Mutating a minibinder against DinB

The surface this binder covers on DinB, a damage-inducible protein from Bacilli, is mostly helical, with a little loop at one edge, and it mixes charged, polar and hydrophobic side chains. The binder is a helical miniprotein of 69 residues.

Target sequence: MEFDWKSWFLDVWEENRRLTNFVARDLDAAEAMDKQPVNGMRPFREMLFEIWGIENAYLRGLALDQWKWEGIPDELRTAPIQEALAYGQHVREQTRKLWPSISMESLTIMRSEPFWGGPDGTAMSWLTYALENEIHHRGQGYVYLRLLGKEPPAFFVRTDVAE

Starting binder sequence: SSKPLLELVKKIAAIVDLEEMKAAVEEALEKATEDSEETKREIREALEEGMKEGSIDKAFVGIYKTVMR

Modelled complex:
């Protein structure tokens, strides 16, 4: 039996993104996407930008051979949050479109780290880092909600909750 | 915004090629008979700015902002 890592990983990534999006909607509803409830920690908007930027950069590198860090379009830093959230959905729609074109060979070869000057690695490990980074910052969003007196959404992955 | 422009935003979210995005924008603008010429011009400008920079992300953000204002 051959394990289908690509299908498994994208499913896990989608489930975790749904949970991230619930935290984002709750923080938006609390008008808190730009607050810093913990001194020295970024607003959740900036954490989302990092999550999306990492995804976008690796997918464009892997699928389009465009290995450069462009970050988030500058206008999103101060845009209404709905524009920022639409950008995040755009990044995920592009991932879904590009994903079938990425071979397991391309995911498993050793590469020089393309963006940060880090150690050599595989794109599989860097996509795993993208998921880990997202989970980490979503956890910080849960803490933000509690500090604001809100009950955070369920932290288990759920397929029955819309968007 | 009109139905053609709302459908454009949904369609371009998944487009990864600037020429394909250009074609989608042109088709939607032909159907957008209820939208002002200023709105249509702003959408074309957002597309052109993205194309000039080679940035499909910039084109998407500019078009989204115009359609959803």

All the structures and outcomes here come from comparing computed models, and none is measured. Each trial makes one mutation in the working design, meaning the best binder so far. We begin with the starting sequence, which the model cannot place on the target with any confidence.

Trial 1. The predicted effect of Ser55→Val on binding is negative. This puts a branched, hydrophobic side chain in place of a small hydroxyl in the loop before the binder's fourth helix. Neither version docks convincingly, so there are no contacts to explain the loss, and we keep serine.

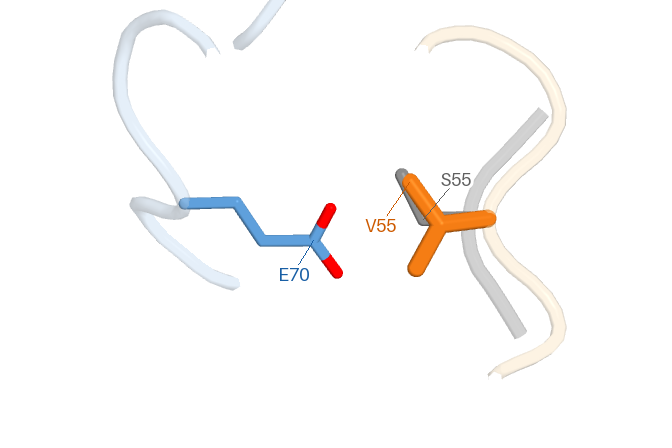
Ser55→Val near the target's Glu70, with the old side chain in gray, the new one in orange and target residues in blue. In every panel, a dashed line is a polar contact in that particular model; the text counts only contacts that most of the models share.

Trial 2. Lys65→Arg comes out as making little difference to predicted affinity. The binder does now take up a defined position, with the arginine, on its fourth helix, lying against the target's Glu75 and Glu83. It forms a salt bridge to Glu83 and a hydrogen bond to the Glu75 backbone. That is sensible chemistry for an acidic patch, but it brings no overall gain, and the starting sequence stays.

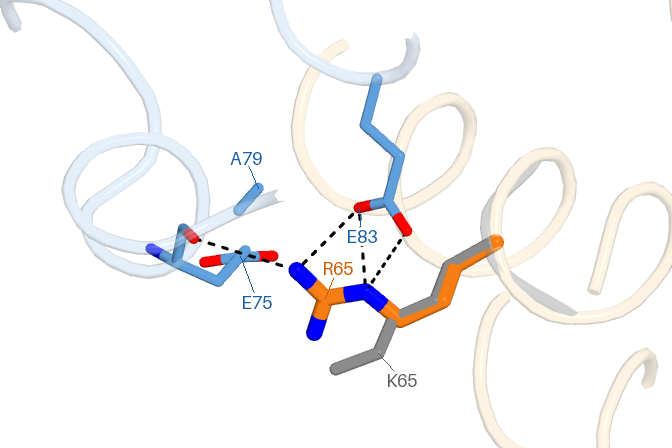
Lys65→Arg with the target's Glu75, Ala79 and Glu83.

Trial 3. The Ala13→Ser mutation raises predicted affinity for the target. The previously unplaced binder settles with Ser13, at the end of its first helix, resting against the target's Glu93 and making a backbone hydrogen bond to His90. Alanine has the same backbone, so the hydroxyl may help indirectly, by suiting these polar surroundings or shaping the helix end. Ser13 joins the working design.

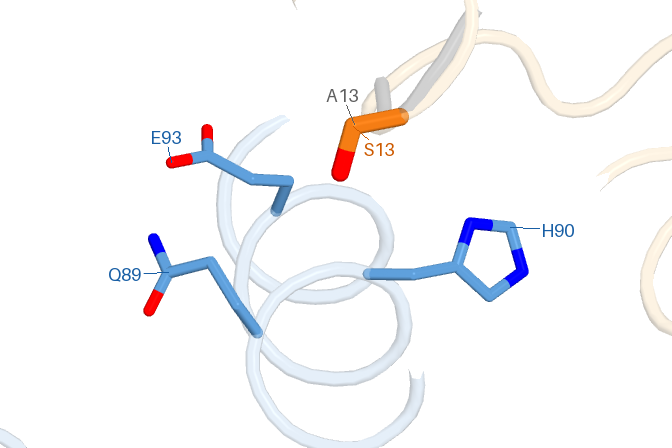
Ala13→Ser with the target's Gln89, His90 and Glu93.

Trial 4. The model estimates that Lys65→Gly leaves binding about where it is. Lysine lies against the target's Glu83, whereas glycine hardly reaches it. Elsewhere, the binder's Ser13 gains a hydrogen bond to the target's Glu93, and its Lys58 a salt bridge to Glu75. These may be offset by the lost contact or by glycine's tendency to loosen a helix. We keep lysine.

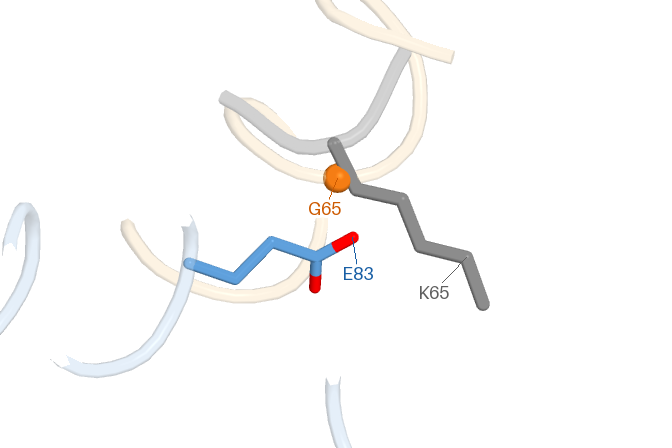
Lys65→Gly with the target's Glu83.

Trial 5. For the binder carrying Lys65→Trp, predicted association is strongly disfavored relative to the working design. The contact with the target's Glu83 goes, and the binder as a whole no longer has a reliable placement. A broad, rigid indole probably cannot adapt to this acidic spot as a flexible lysine or arginine can. The mutation is dropped.

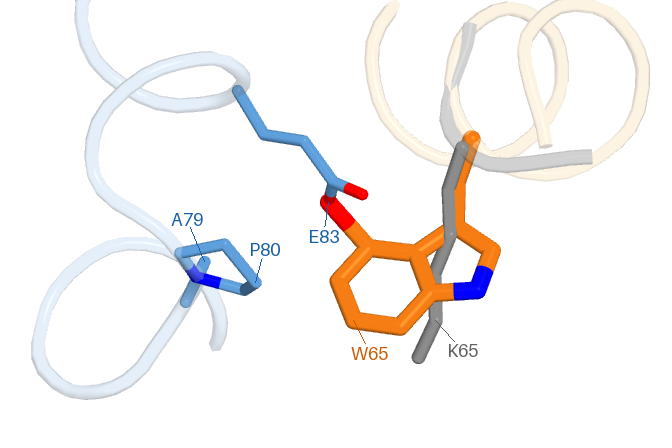
Lys65→Trp with the target's Ala79, Pro80 and Glu83.

Trial 6. The predicted effect of Ala14→Ser on binding is neutral. Position 14 is in the loop after the binder's first helix, and both side chains rest against the target's Glu93. Serine is close to alanine in size, and its hydroxyl finds no new partner, so alanine stays.

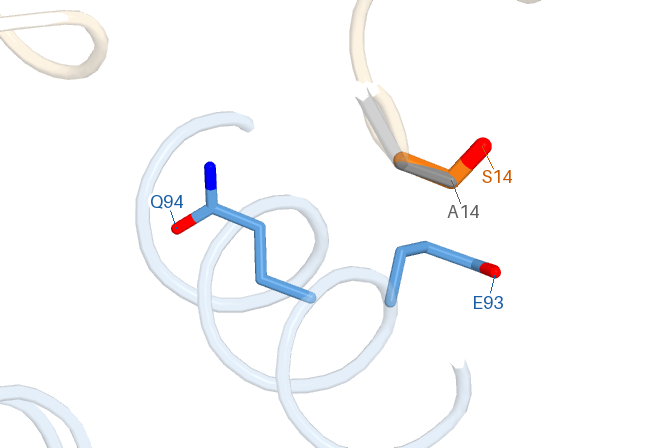
Ala14→Ser with the target's Glu93 and Gln94.

Trial 7. Ala14→Leu comes out as a large loss of predicted affinity. Where alanine sits against the target's Glu93, leucine leaves the model unsure where the binder belongs. With serine tolerated, I suspect that leucine is too bulky and greasy for a spot so near a carboxylate. It is not carried forward.

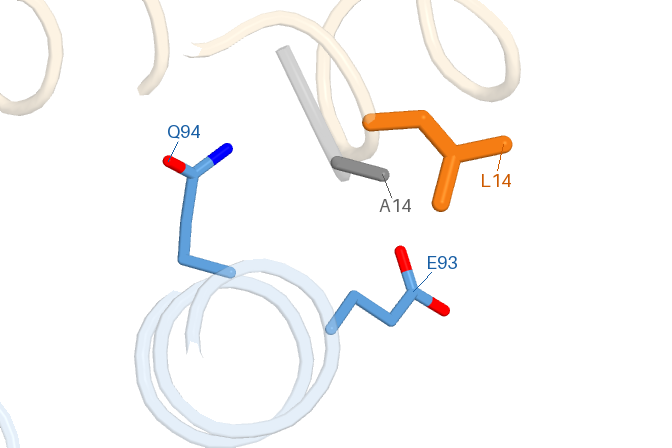
Ala14→Leu with the target's Glu93 and Gln94.

Trial 8. The Ile12→Val mutation leaves predicted affinity essentially intact. Both residues, on the binder's first helix, only graze the target's His90, although the binder's Ala14 loses its contact with Glu93. The methyl group removed seems to matter little to the interface, and we retain isoleucine.

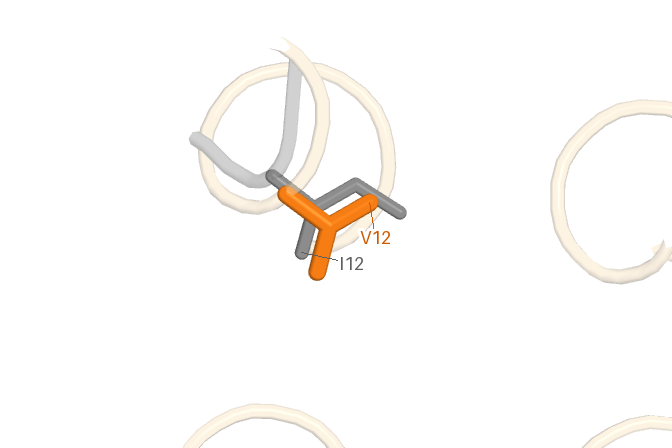
Ile12→Val, with no target residue close enough to be drawn.

Trial 9. The model estimates that Lys65→Ala improves binding. Alanine gives up most of lysine's contact with the target's Glu83, while the binder's Lys58 gains a salt bridge to Glu75. Glycine allows that same bridge without a net gain, so the difference may be that alanine also supports the helix. A positive charge appears dispensable here, even beside a glutamate. Ala65 enters the working design.

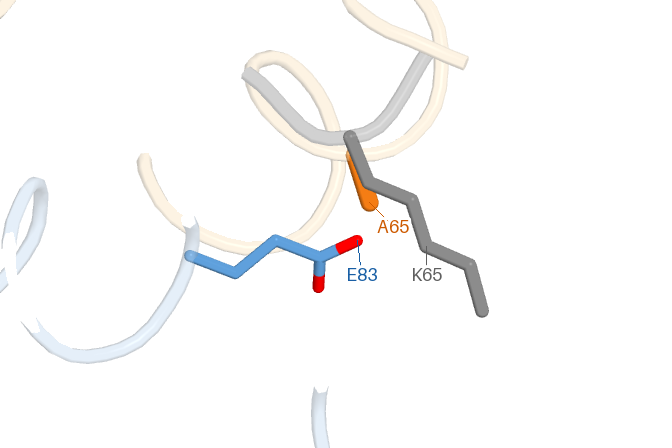
Lys65→Ala with the target's Glu83.

Trial 10. For the binder carrying Ile56→Ser, predicted association is much less favorable than for the working design. Isoleucine, at the start of the binder's fourth helix, only brushes the target's Arg60 and Gln94, yet with serine the docking becomes uncertain. Such light contacts hardly explain so large a loss; the hydrophobic side chain may be holding the binder's own fold together. Isoleucine stays.

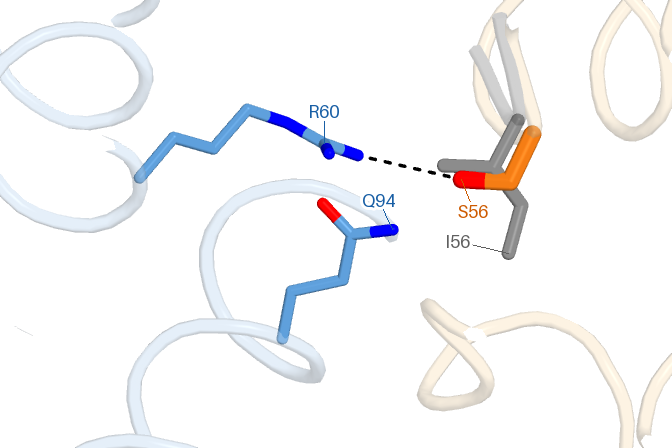
Ile56→Ser with the target's Arg60 and Gln94.

Trial 11. The predicted effect of Val61→Tyr on binding is strongly negative. Valine projects from the binder's fourth helix and nestles against the target's Pro73, Glu75 and Leu76. With tyrosine, no dependable complex emerges. This partly hydrophobic niche probably fits a compact side chain and has no room for a phenol ring, so we keep valine.

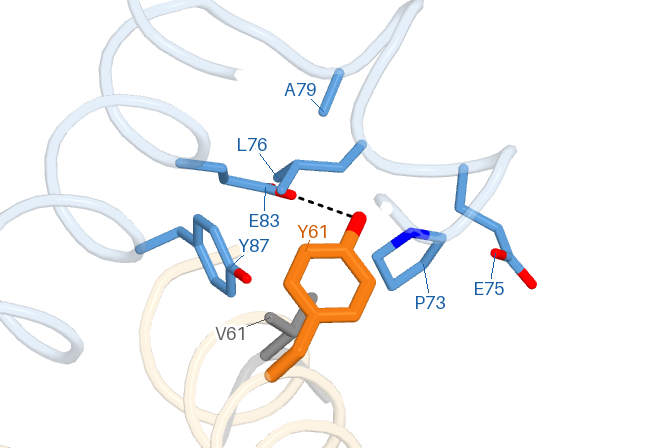
Val61→Tyr with the target's Pro73, Glu75, Leu76 and Tyr87 among the surrounding residues.

Trial 12. Asp57→Phe comes out as a severe drop in predicted affinity. The aspartate, also on the fourth helix, hydrogen-bonds to the target's Asn56, Tyr87 and His90, lies against that tyrosine, and forms a salt bridge with Arg60. Phenylalanine can supply neither the hydrogen bonds nor the charge, and it adds bulk, which plausibly explains why the binder loses its defined position. Asp57 remains.

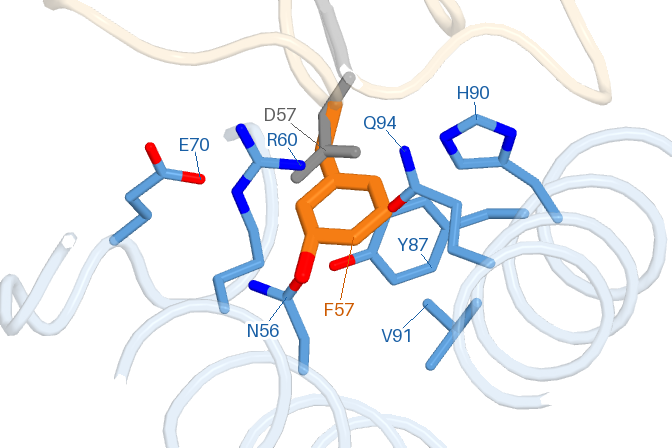
Asp57→Phe with target residues including Asn56, Arg60, Tyr87 and His90.

Trial 13. The Ile12→Leu mutation badly compromises predicted affinity. Isoleucine has only a glancing contact with the target's His90, but its isomer leaves the binder without a trustworthy placement. The contacts do not account for this. Since valine is tolerated, branching at the beta carbon may matter to the binder's internal packing. We stay with isoleucine.

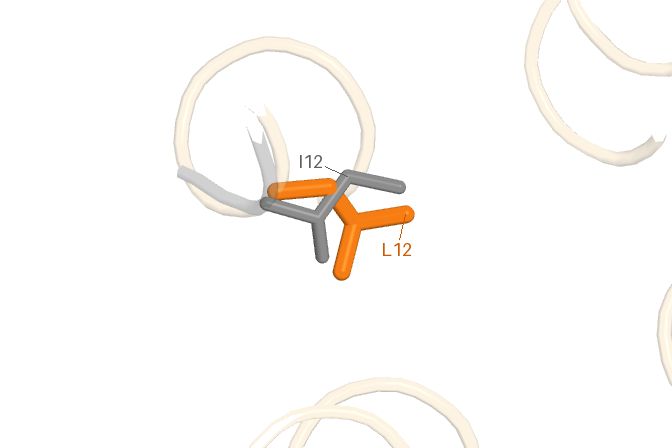
Ile12→Leu, with no target residue near enough to appear.

Trial 14. The model estimates that Ala14→Asp weakens binding. The binder still docks, and aspartate rests against the target's Glu93 as alanine does. That brings two carboxylates together, and their repulsion is the likely cost, given that the uncharged serine makes no difference. Alanine is kept.

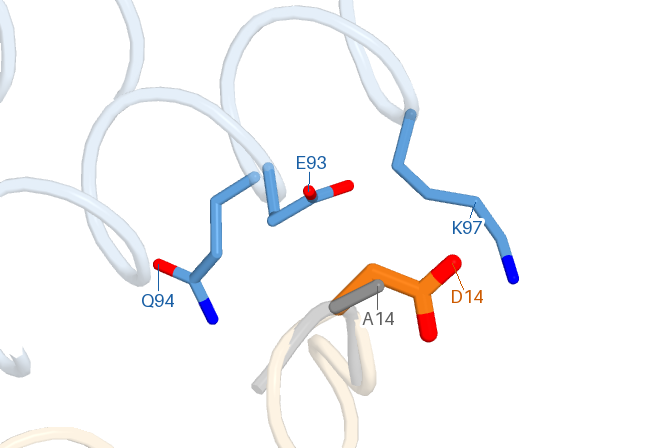
Ala14→Asp with the target's Glu93, Gln94 and Lys97.

Trial 15. For the binder carrying Glu20→Asp, predicted association is on par with the working design. Glutamate, on the binder's second helix, just reaches the target's Lys97; the shorter aspartate makes no lasting contact, and the binder's Ala14 also slips off Glu93. These contacts seem too marginal to matter much at this stage. Glutamate stays.

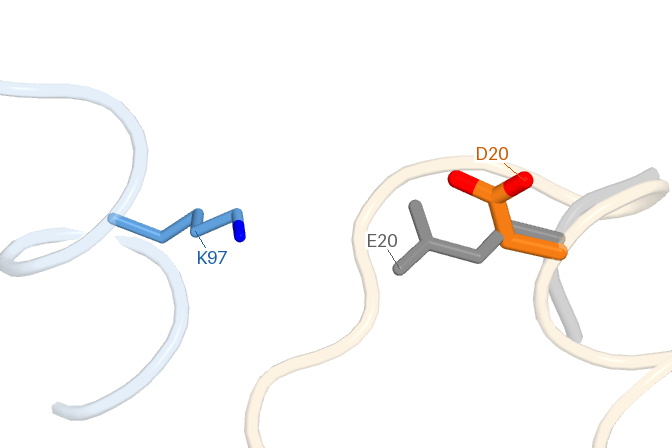
Glu20→Asp with the target's Lys97.

Trial 16. The predicted effect of Val16→Leu on binding is sharply negative. From the loop between the binder's first two helices, valine fits against the target's Gln94, Lys97 and Leu98. Leucine is just as suitable in hydrophobic character, yet the model can no longer place the binder securely. Its extra length and different branching probably spoil a close fit, and we keep valine.

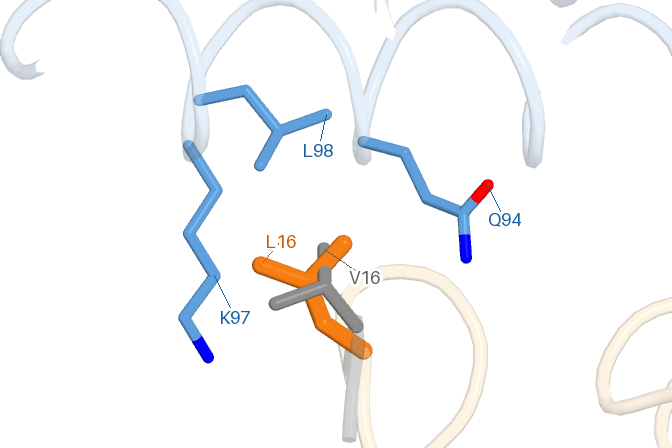
Val16→Leu with the target's Gln94, Lys97 and Leu98.

Trial 17. Phe60→Tyr comes out as a loss of predicted affinity. The phenylalanine on the binder's fourth helix lies across the target's Ala86 and His90, and tyrosine retains only the His90 contact. The added hydroxyl gains no hydrogen bond to the target and may nudge the ring off the small nonpolar surface of Ala86. Phenylalanine remains.

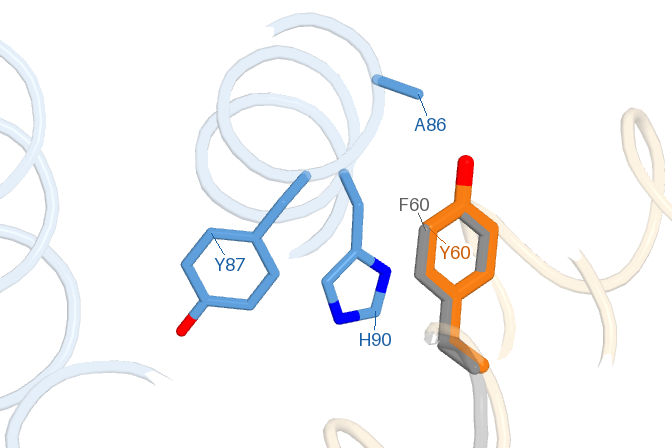
Phe60→Tyr with the target's Ala86, Tyr87 and His90.

Trial 18. The Ile56→Val mutation boosts predicted affinity. Light contacts with the target's Arg60 and Gln94 become light contacts with His90 and Gln94. Elsewhere, the binder's Ser13 gains a hydrogen bond to the target's Glu93 and its Glu20 a salt bridge to Lys97, while Val16 loses contact with Lys97 and Asp57 its hydrogen bond to Tyr87. Unlike serine, valine remains branched and hydrophobic, so it may preserve the fold while letting the binder seat a little differently. Val56 joins the working design.

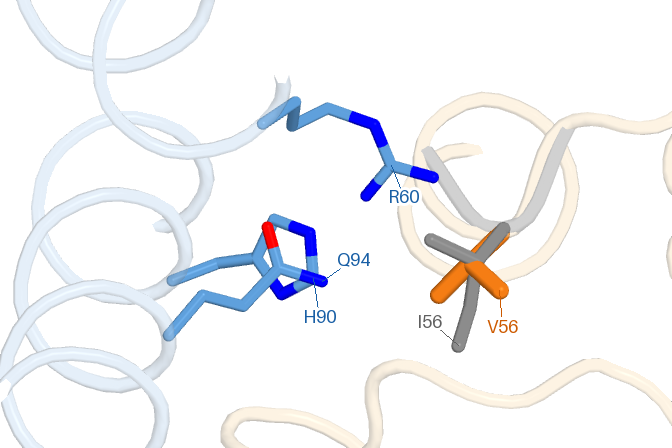
Ile56→Val with the target's Arg60, His90 and Gln94.

Trial 19. The model estimates that Ala14→Pro greatly strengthens binding. Proline rests against the target's Glu93 just as alanine does, and the binder's Asp57 gains a hydrogen bond to the target's Gln94. The local contact alone does not explain a gain this large. Proline is compact and uncharged, like the other residues tolerated here, and it also restricts the backbone, perhaps holding the loop in a shape that suits the target. Pro14 is carried forward.

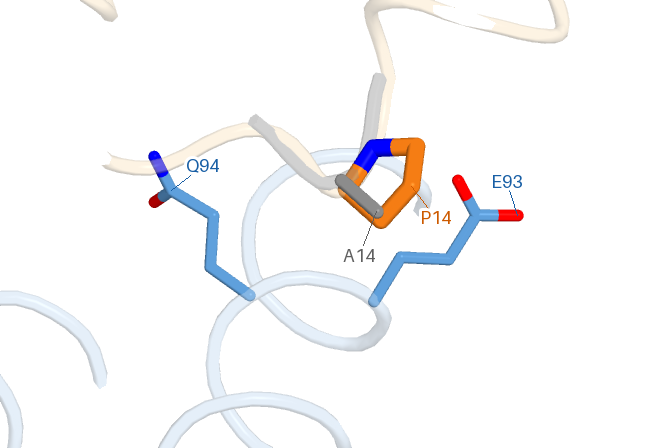
Ala14→Pro with the target's Glu93 and Gln94.

The best design overall combines Ala13→Ser, Ala14→Pro, Ile56→Val and Lys65→Ala. It is predicted to bind far better than the starting sequence, and its interface is modelled with confidence.

Final binder sequence: SSKPLLELVKKISPIVDLEEMKAAVEEALEKATEDSEETKREIREALEEGMKEGSVDKAFVGIYATVMR

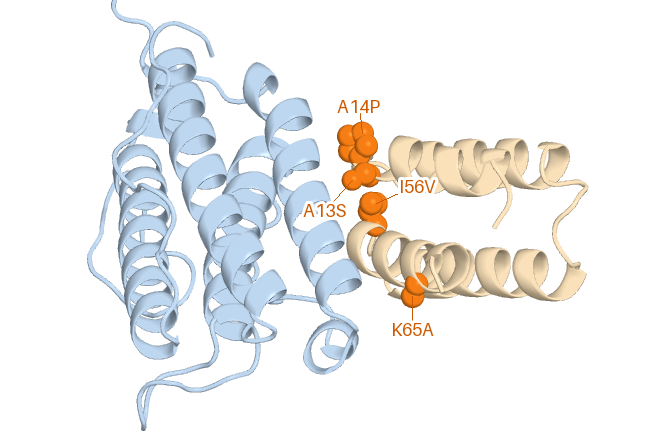
The whole final complex, with the target in pale blue, the binder in pale orange and the side chains that differ from the start as orange spheres.

The predictions favor a binder that meets this target with two elements. One is the fourth helix, which needs a small acidic side chain at position 57: in the final model, Asp57 hydrogen-bonds to the target's Asn56, His90 and Gln94 and lies against Tyr87. A compact hydrophobic residue, Val61, fits among the target's Pro73, Glu75, Leu76 and Tyr87, and a plain aromatic ring, Phe60, covers Ala86 and His90. The binder's Lys58 pairs with the target's Glu75, and its Tyr64 rests on Glu83 and Ala86, though neither is tested by mutation. Valine does best at position 56 and alanine at 65.

The other element is the end of the first helix and the stretch that follows. The binder's Ser13 hydrogen-bonds to the target's Glu93 and, through its backbone, to His90, with the rigid Pro14 also against Glu93. The binder's Ile15 makes a backbone hydrogen bond to the target's Gln94, and its Val16 fits against Gln94 and Leu98. Its Glu20 pairs with the target's Lys97, although aspartate does about as well before that bridge forms.

Above all, the predictions argue against added bulk at binder positions 14, 16, 57 and 61, and against tryptophan at 65. They also disfavor an acid at 14, a hydroxyl on the ring at 60 and valine at 55. Positions 12 and 56 scarcely meet the target, yet both appear to need a beta-branched hydrophobic side chain, so a light contact is no sign that a position is free to change.